# Designing a minibinder against a mobilization protein

The target is a mobilization protein from Nitrososphaerota, possibly a single domain of it.

Target sequence: MTAPVIPKSKKSITLEKEIEVKIRKIQARLIEKTDKSWSMSMVLNMLVTGGLLYTKKMSRSDWQKIRNTIEQKTVSFDDSLITDFVKKIGES

Starting binder sequence: SLSIKQIGIIIGGGAFFAYLLLIIAVKNSGEESEETKEKVEKIKEKLKELLKNAKKKLEKKYGPENEEVKEVVAVFEVIEEEIN

Here is the predicted structure of the unmutated complex.
């Protein structure tokens, strides 16, 4: 997968339906609020770029937590990684 | 130095990315306890506060009438609405 800031790279991806719905809602609201064209690709690139900038501060353990969150169901809610991520955003 | 658009992508993209992780984590846990709901709301409020502070900082530094600031502020506001 290429970085979102690299122009002219096209790839096919599969999104979870719930994530796609939220991205499309943001796209629609941005078009309405700014009265400008916003593509789904522009919204996706913003998300990926923002996420990638914070991943430079992440350990291998942090990456395992993200993978577990995306791919596993657990009995209990674990907010530790998300709390750390929010802290890193506030430090920028 | 970072441009206005770069600040918008970093903070807006980062905040929304954190929100998506939260939503996935809640869905995968399957928990609907009041303790879990309280934790989720606290994180949502922290994210909304970060977006509001970023809006104020950009408007103070560049002026609220700056066209790039207005566009980035719109991004922050839309993300804030979605977090609710």
């Amino acid at each position: 997968m290429t970085a979102p800031v690299i122009p002219k790279s096209k790839k096919s991806i599969t999104l979870e339906k719930e994530i796609e719905v939220k991205i499309r809602k943001i796209q629609a609201r941005l078009i309405e609020k700014t009265d400008k064209s916003w593509s789904m690709s522009m919204v996706l690139n913003m998300l990926v770029t923002g996420g990638l900038l914070y991943t430079k501060k992440m350990s291998r353990s942090d990456w395992q937590k993200i993978r577990n969150t995306i791919e596993q169901k657990t009995v209990s809610f674990d907010d530790s990684l998300i709390t750390d991520f929010v802290k890193k955003i506030g430090e920028s | 130095s970072l441009s206005i658009k770069q600040i918008g992508i970093i903070i807006g993209g980062g905040a929304f990315f954190a929100y998506l992780l939260l939503i996935i984590a809640v869905k995968n846990s399957g928990e609907e306890s009041e303790e879990t709901k309280e934790k989720v709301e606290k994180i949502k409020e922290k994210l909304k506060e970060l977006l509001k502070n970023a809006k104020k900082k950009l408007e103070k530094k560049y002026g609220p009438e700056n066209e790039e600031v207005k566009e980035v502020v719109a991004v922050f506001e839309v993300i804030e609405e979605e977090i609710n």

Every structure and every effect on binding described here comes from computation, not from experiment.

## Step 1: Ala15Val

Once Ala15Val is made, the binder is predicted to grip the target more tightly than the starting design does. In binder helix 1, alanine only grazes target Ile89, whereas valine rests against it. The extra methyl groups plausibly fill a small hydrophobic gap. Nearby, binder Phe17 gains target Leu47 and Thr55, and binder Leu20 also reaches Leu47, although a few contacts go, including a backbone hydrogen bond from binder Ile10 to target Tyr54. Val15 is carried forward.

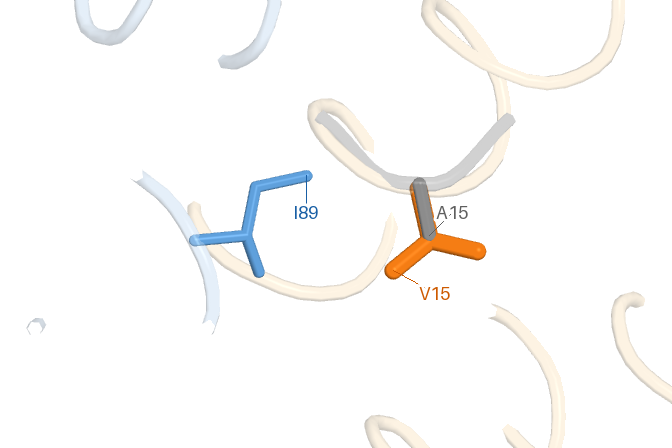
Ala15Val beside target Ile89, with the old side chain in gray, the new one in orange and target residues in blue. The close-ups each come from a single predicted structure, whose polar contacts are dashed; the text counts only contacts that most of the models share.

## Step 2: Leu50Val

Computed scoring of Leu50Val against the target places it level with the best design so far. Leucine, in binder helix 2, lies against target Val86 and Ile89. The shorter valine keeps Ile89 and exchanges Val86 for Gly90. One nonpolar contact replaces another, which may explain the even result. Leu50 stays.

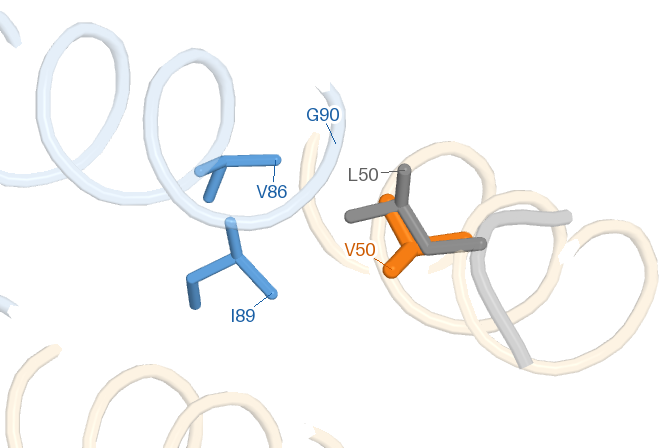
Leu50Val with target Val86, Ile89 and Gly90.

## Step 3: Phe16His/Ser29Thr

Phe16His/Ser29Thr: a worse binder, by prediction. Phe16, in binder helix 1, meets target Ile23, Ile26 and Leu47, and histidine retains only Leu47. In the binder's loop, threonine at 29 touches target Ser76 and Phe77 just as serine does. A polar ring among aliphatic side chains is the likelier problem, but the mutations are not tested apart. Neither is kept.

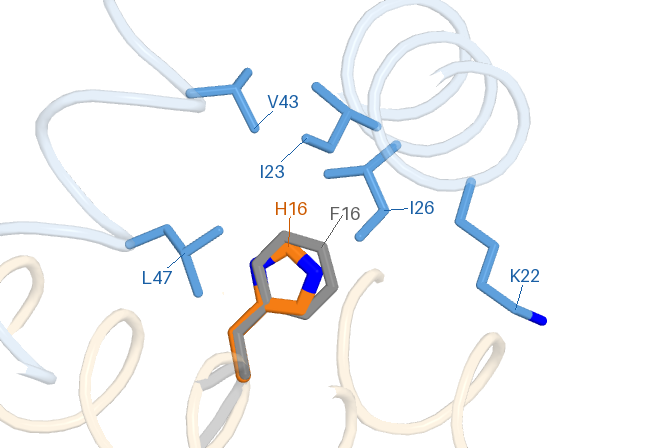
Phe16His with target Lys22, Ile23, Ile26, Val43 and Leu47.

## Step 4: Glu59Lys

The binder is changed by Glu59Lys, and the modelled result is no net effect on binding. Neither residue at this position in binder helix 2 makes lasting contact with the target, so the reversed charge presumably has nothing close to attract or repel. Glu59 remains.

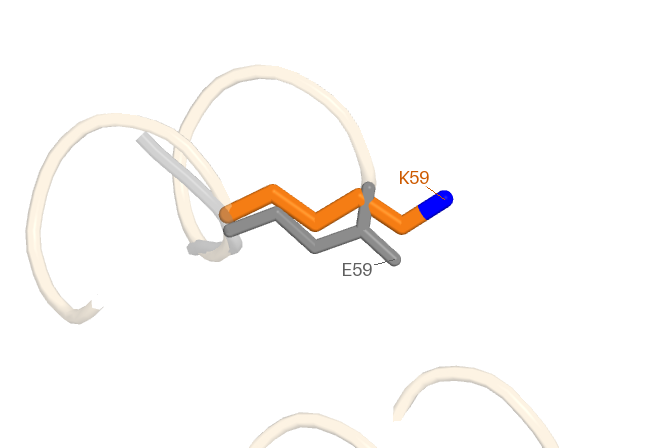
Glu59Lys, with no target residue near enough to draw.

## Step 5: Phe17Gln

Phe17Gln in the binder is predicted to give poorer binding than the best design so far. From binder helix 1, the phenyl ring spans target Leu47, Gly51, Thr55 and Phe85. Glutamine keeps only Gly51 and Phe85, and binder Leu20 and Ile24 lose target Leu47 and Ile19, respectively. A flexible polar side chain probably cannot replace a broad nonpolar ring on this surface. Phe17 is retained.

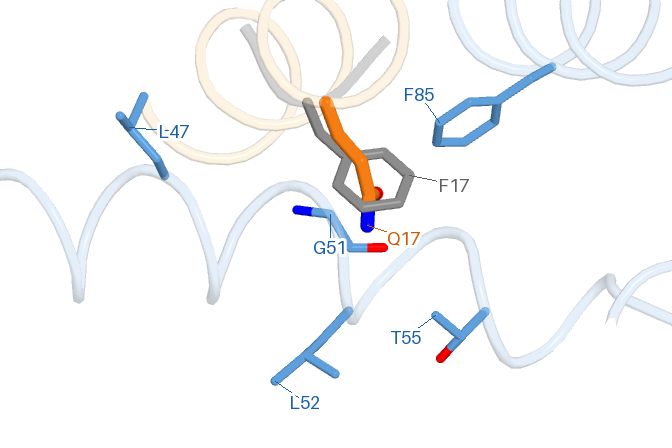
Phe17Gln with target Leu47, Gly51, Leu52, Thr55 and Phe85.

## Step 6: Gly12Asn/Ile23Leu

With Gly12Asn/Ile23Leu, the binder is expected to hold the target more loosely than the best design so far. Both positions are in binder helix 1. Gly12 has no persistent target partner, and asparagine only brushes target Leu47. Position 23 lies against target Lys22 either way.

Elsewhere, binder Ile9 loses target Met46, and binder Phe17 and Leu20 lose target Leu47, while binder Ile79 gains target Ile26. Adding a side chain in place of glycine may disturb the seating of the helix, though the pair does not isolate that cause. Both mutations are dropped.

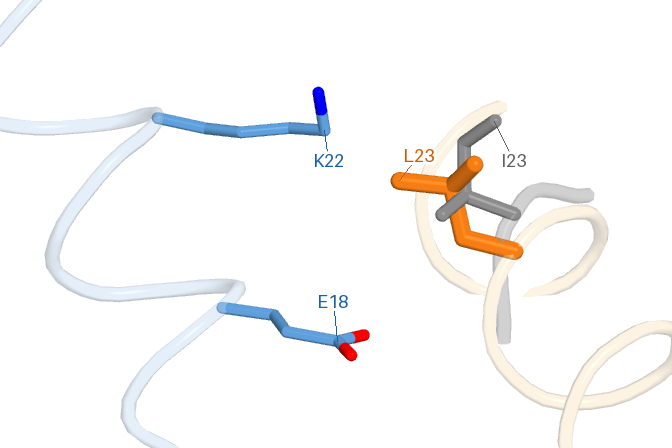
Ile23Leu with target Glu18 and Lys22.

## Step 7: Phe16Leu

Computed scoring puts Phe16Leu above the best design so far. Leucine at this helix 1 position keeps target Ile26 and Leu47 and gives up target Ile23. A shorter list of contacts does not explain a gain, but an aliphatic side chain may fit here more comfortably than a rigid ring. Histidine in step 3 also lost Ile23, whereas leucine stays nonpolar and holds on to Ile26. Leu16 joins Val15 in the design.

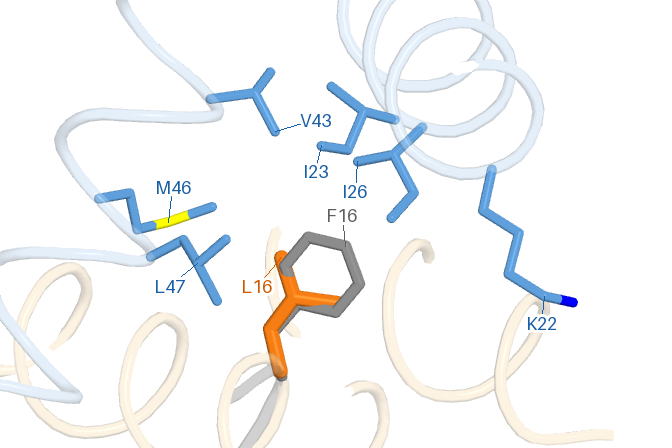
Phe16Leu with target Lys22, Ile23, Ile26, Val43, Met46 and Leu47.

## Step 8: Lys46Phe

Lys46Phe: weaker predicted binding. Both lysine and phenylalanine reach from binder helix 2 to target Val86, so the contacts do not account for the loss. Making a side chain more hydrophobic is no guarantee of a better interface, even next to a valine. Lys46 stays.

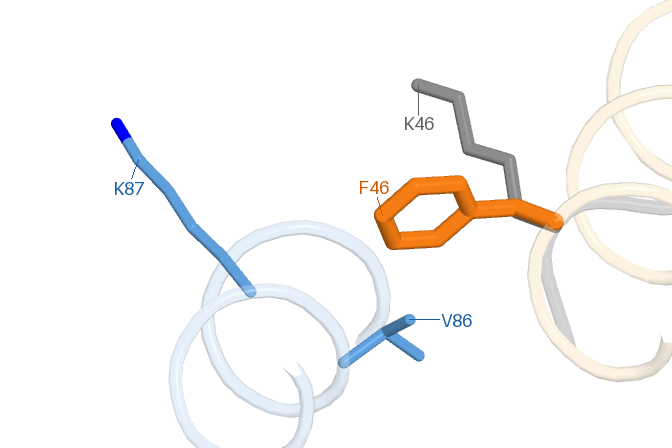
Lys46Phe with target Val86 and Lys87.

## Step 9: Leu20Tyr/Ala74Glu

The binder is changed by Leu20Tyr/Ala74Glu, with no net effect on computed binding. In binder helix 1, tyrosine keeps leucine's contact with target Leu47 and adds target Lys22. In helix 3, glutamate settles against target Lys33 and Thr34, which alanine only skims.

However, binder Phe17 loses target Leu47, binder Ile24 loses target Ile19, and the salt bridge from binder Glu81 to target Lys33 disappears. Gains and losses may cancel. Neither mutation is carried forward.

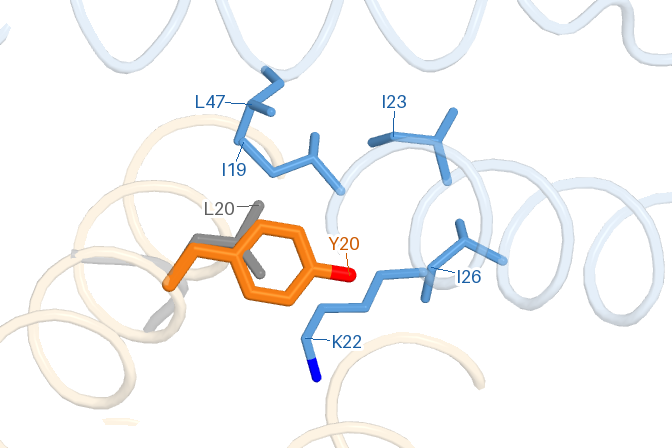
Leu20Tyr with target Ile19, Lys22, Ile23, Ile26 and Leu47.

## Step 10: Glu77Asp

Glu77Asp in the binder is expected to be on par with the best design so far. Glutamate in binder helix 3 lies along target Lys33 and forms a salt bridge with it. Aspartate, one methylene shorter, hardly reaches that lysine. The bridge therefore seems dispensable, perhaps because binder Glu81 also pairs with Lys33. Glu77 remains.

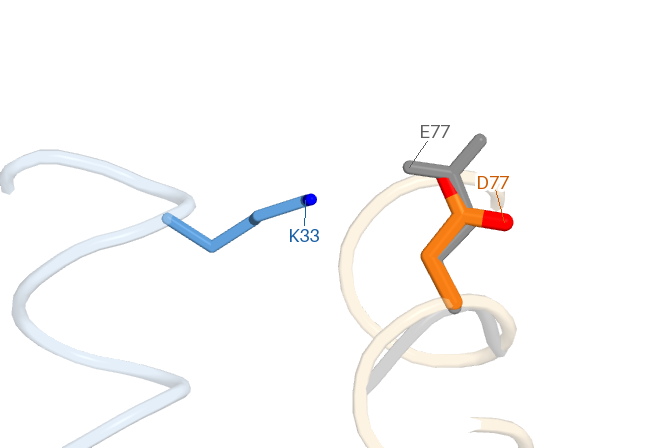
Glu77Asp beside target Lys33.

## Step 11: Ile24Leu/Leu50Val

Once Ile24Leu/Leu50Val is made, the predicted grip on the target is tighter than that of the best design so far. In binder helix 1, leucine at 24 keeps target Ile19 and releases target Thr69. In helix 2, Val50 again trades target Val86 for Gly90 while keeping Ile89. Binder Leu20 also gains target Lys22, and binder Leu21 gains target Ile66.

Leu50Val alone was neutral in step 2, which points toward Leu24, whose different branching may let helix 1 settle better. That test preceded Leu16, however, and a joint effect remains possible. Both mutations are carried forward.

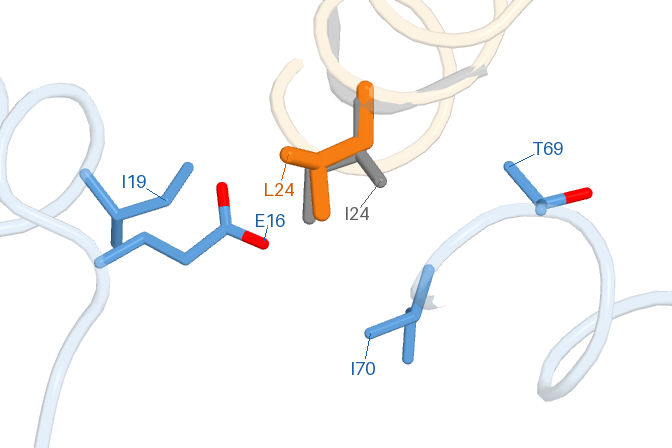
Ile24Leu with target Glu16, Ile19, Thr69 and Ile70.

## Step 12: Val78Asn

Computed scoring of Val78Asn places it far below the best design so far. Valine in binder helix 3 nestles among target Ile26, Arg29, Leu30 and Lys33. Asparagine keeps only Arg29 and Leu30, and binder Glu82 loses its salt bridge to target Lys25. A new backbone hydrogen bond between binder Glu81 and target Arg29 does not make up the difference.

Arginine and lysine have long nonpolar stems, so this site is probably more hydrophobic than its charges suggest, and burying an amide there would be costly. Val78 is retained.

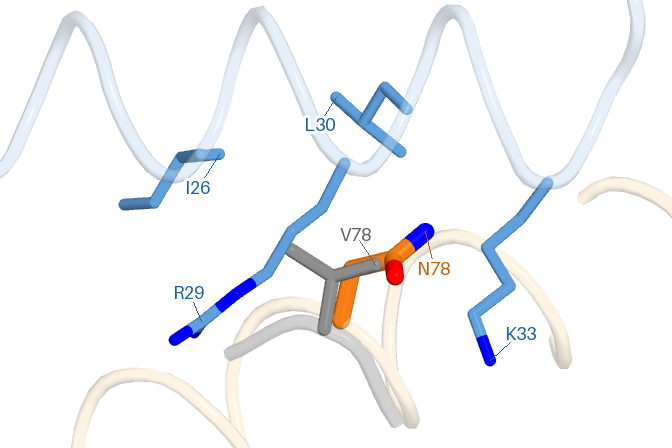
Val78Asn with target Ile26, Arg29, Leu30 and Lys33.

## Step 13: Tyr19Glu/Glu41Lys

Tyr19Glu/Glu41Lys: no change in predicted binding. Tyr19, in binder helix 1, only grazes target Lys22, whereas glutamate forms a salt bridge with it. Position 41, in helix 2, stays clear of the target with either charge. A few other contacts appear, but binder Leu21 loses target Ile66. The new ion pair may do little more than repay the cost of shedding water. Neither mutation is kept.

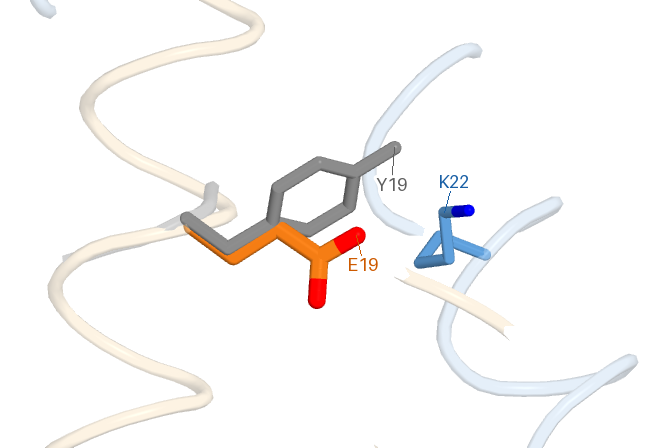
Tyr19Glu beside target Lys22.

## Step 14: Glu34Lys

The binder is changed by Glu34Lys, and what follows in the model is essentially unchanged binding. Neither side chain at this position in binder helix 2 engages the target, which probably explains the indifference to charge. Binder Ser29 picks up target Ser76 without evident benefit. Glu34 stays.

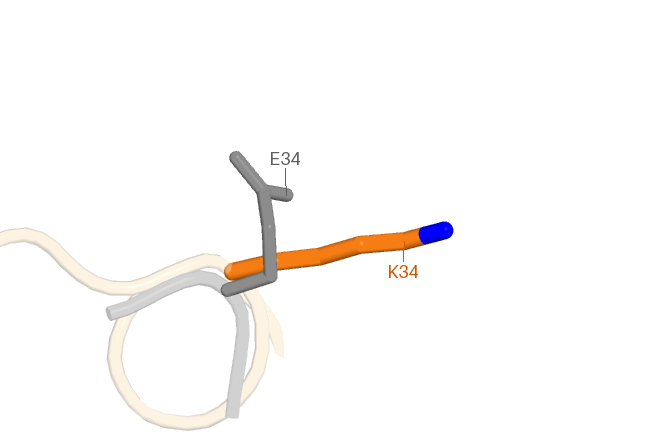
Glu34Lys, with no target residue close enough to show.

## Step 15: Ala25Val/Asn28Asp

Ala25Val/Asn28Asp in the binder is predicted to bind far more poorly than the best design so far. Both positions lie near the end of binder helix 1. Valine at 25 keeps alanine's contact with target Phe77 and adds target Ile82. Asn28 hydrogen-bonds to the backbone of target Thr69 and Ile70 and touches Lys73, whereas aspartate merely rests against Thr69 and Gln72. Binder Val40 also loses target Phe77, and binder Ile43 loses target Asp79.

Asparagine can donate hydrogen bonds to backbone carbonyls, and charged aspartate cannot. Valine may also crowd the space around Phe77. Either or both could cause the drop, and neither is kept.

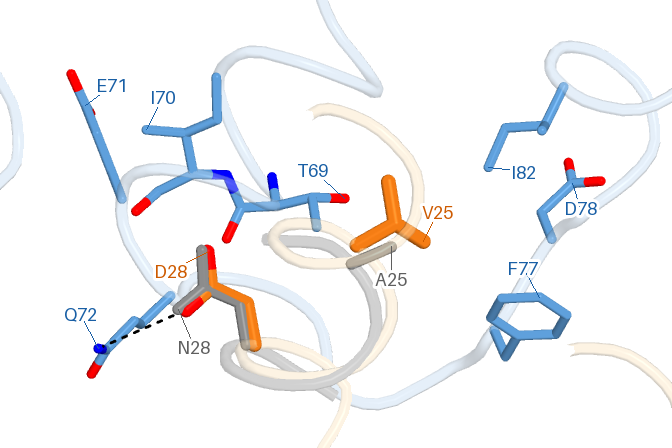
Ala25Val and Asn28Asp with target Thr69, Ile70, Glu71, Gln72, Phe77, Asp78 and Ile82.

## Step 16: Glu32Lys

After Glu32Lys, the binder is expected to hold the target about as tightly as the best design so far. This residue sits in the loop between binder helices 1 and 2, and neither version has a lasting target partner. Its charge appears to matter little, and Glu32 remains.

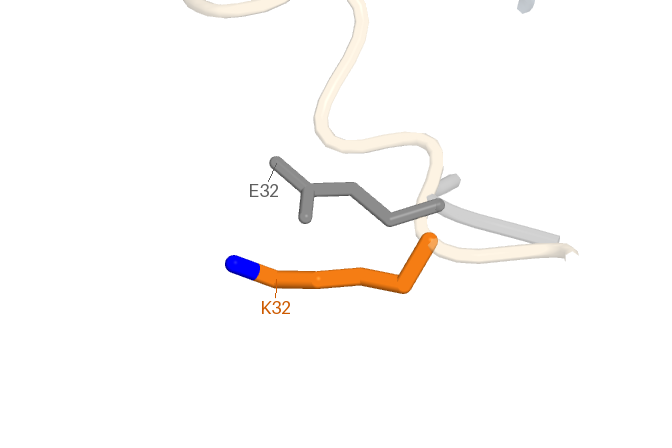
Glu32Lys, with no target residue within drawing range.

## Step 17: Ile23Leu/Glu71Ile

Computed scoring leaves Ile23Leu/Glu71Ile level with the best design so far. Position 23 in binder helix 1 again keeps target Lys22. In helix 3, isoleucine retains glutamate's contact with target Lys36 and adds the loop residue Trp38. That nonpolar gain may be offset as binder Leu20 loses target Ile19 and Lys22, and binder Leu21 loses target Ile66.

The apparent tolerance of Leu23 here strengthens the suspicion about Asn12 in step 6, without proving it. Neither mutation is carried forward.

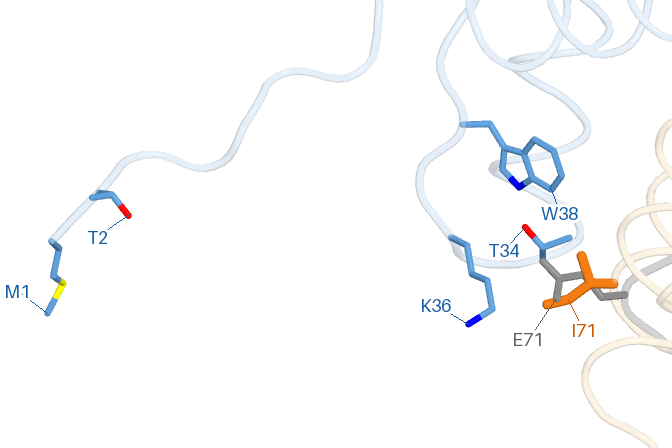
Glu71Ile with target Met1, Thr2, Thr34, Lys36 and Trp38.

## The final design

The best design overall comes from step 11 and carries Ala15Val/Phe16Leu/Ile24Leu/Leu50Val. It is predicted to bind far better than the starting design, and its interface is modelled with confidence.

Final binder sequence: SLSIKQIGIIIGGGVLFAYLLLILAVKNSGEESEETKEKVEKIKEKLKEVLKNAKKKLEKKYGPENEEVKEVVAVFEVIEEEIN

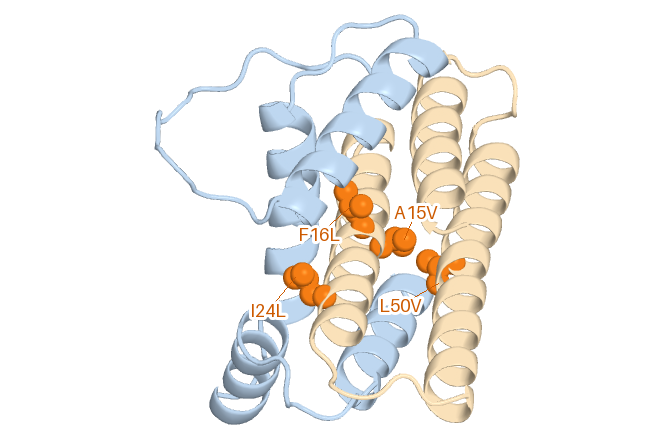
The whole final complex, with the target in pale blue, the binder in pale orange and the side chains that differ from the start as orange spheres.

## What this target wants from a binder

The predictions favor well-fitted nonpolar side chains along binder helix 1: Val15 against target Ile89, Leu16 against target Ile26 and Leu47, and the ring of Phe17 across target Leu47, Gly51, Thr55 and Phe85. Leu24 against target Ile19 is favored in combination with Val50 against target Ile89 and Gly90. In helix 3, binder position 78 calls for a nonpolar side chain such as valine, set among target Ile26, Arg29, Leu30 and Lys33.

Binder Leu22, Ala25, Val26 and Val40 help surround target Phe77, while binder Asn28 hydrogen-bonds to the target backbone at Thr69 and Ile70. The predictions support keeping the small Ala25 and the donor Asn28, although these were only changed together.

Charge seems to matter less. Removing the salt bridge at binder position 77, adding one at 19 as part of a pair, and reversing charges away from the interface all leave predicted binding about the same.

The predictions argue most clearly against polar replacements at binder positions 17 and 78 and against phenylalanine at 46. On the weaker evidence of paired mutations, they also discourage histidine at 16 and asparagine at 12.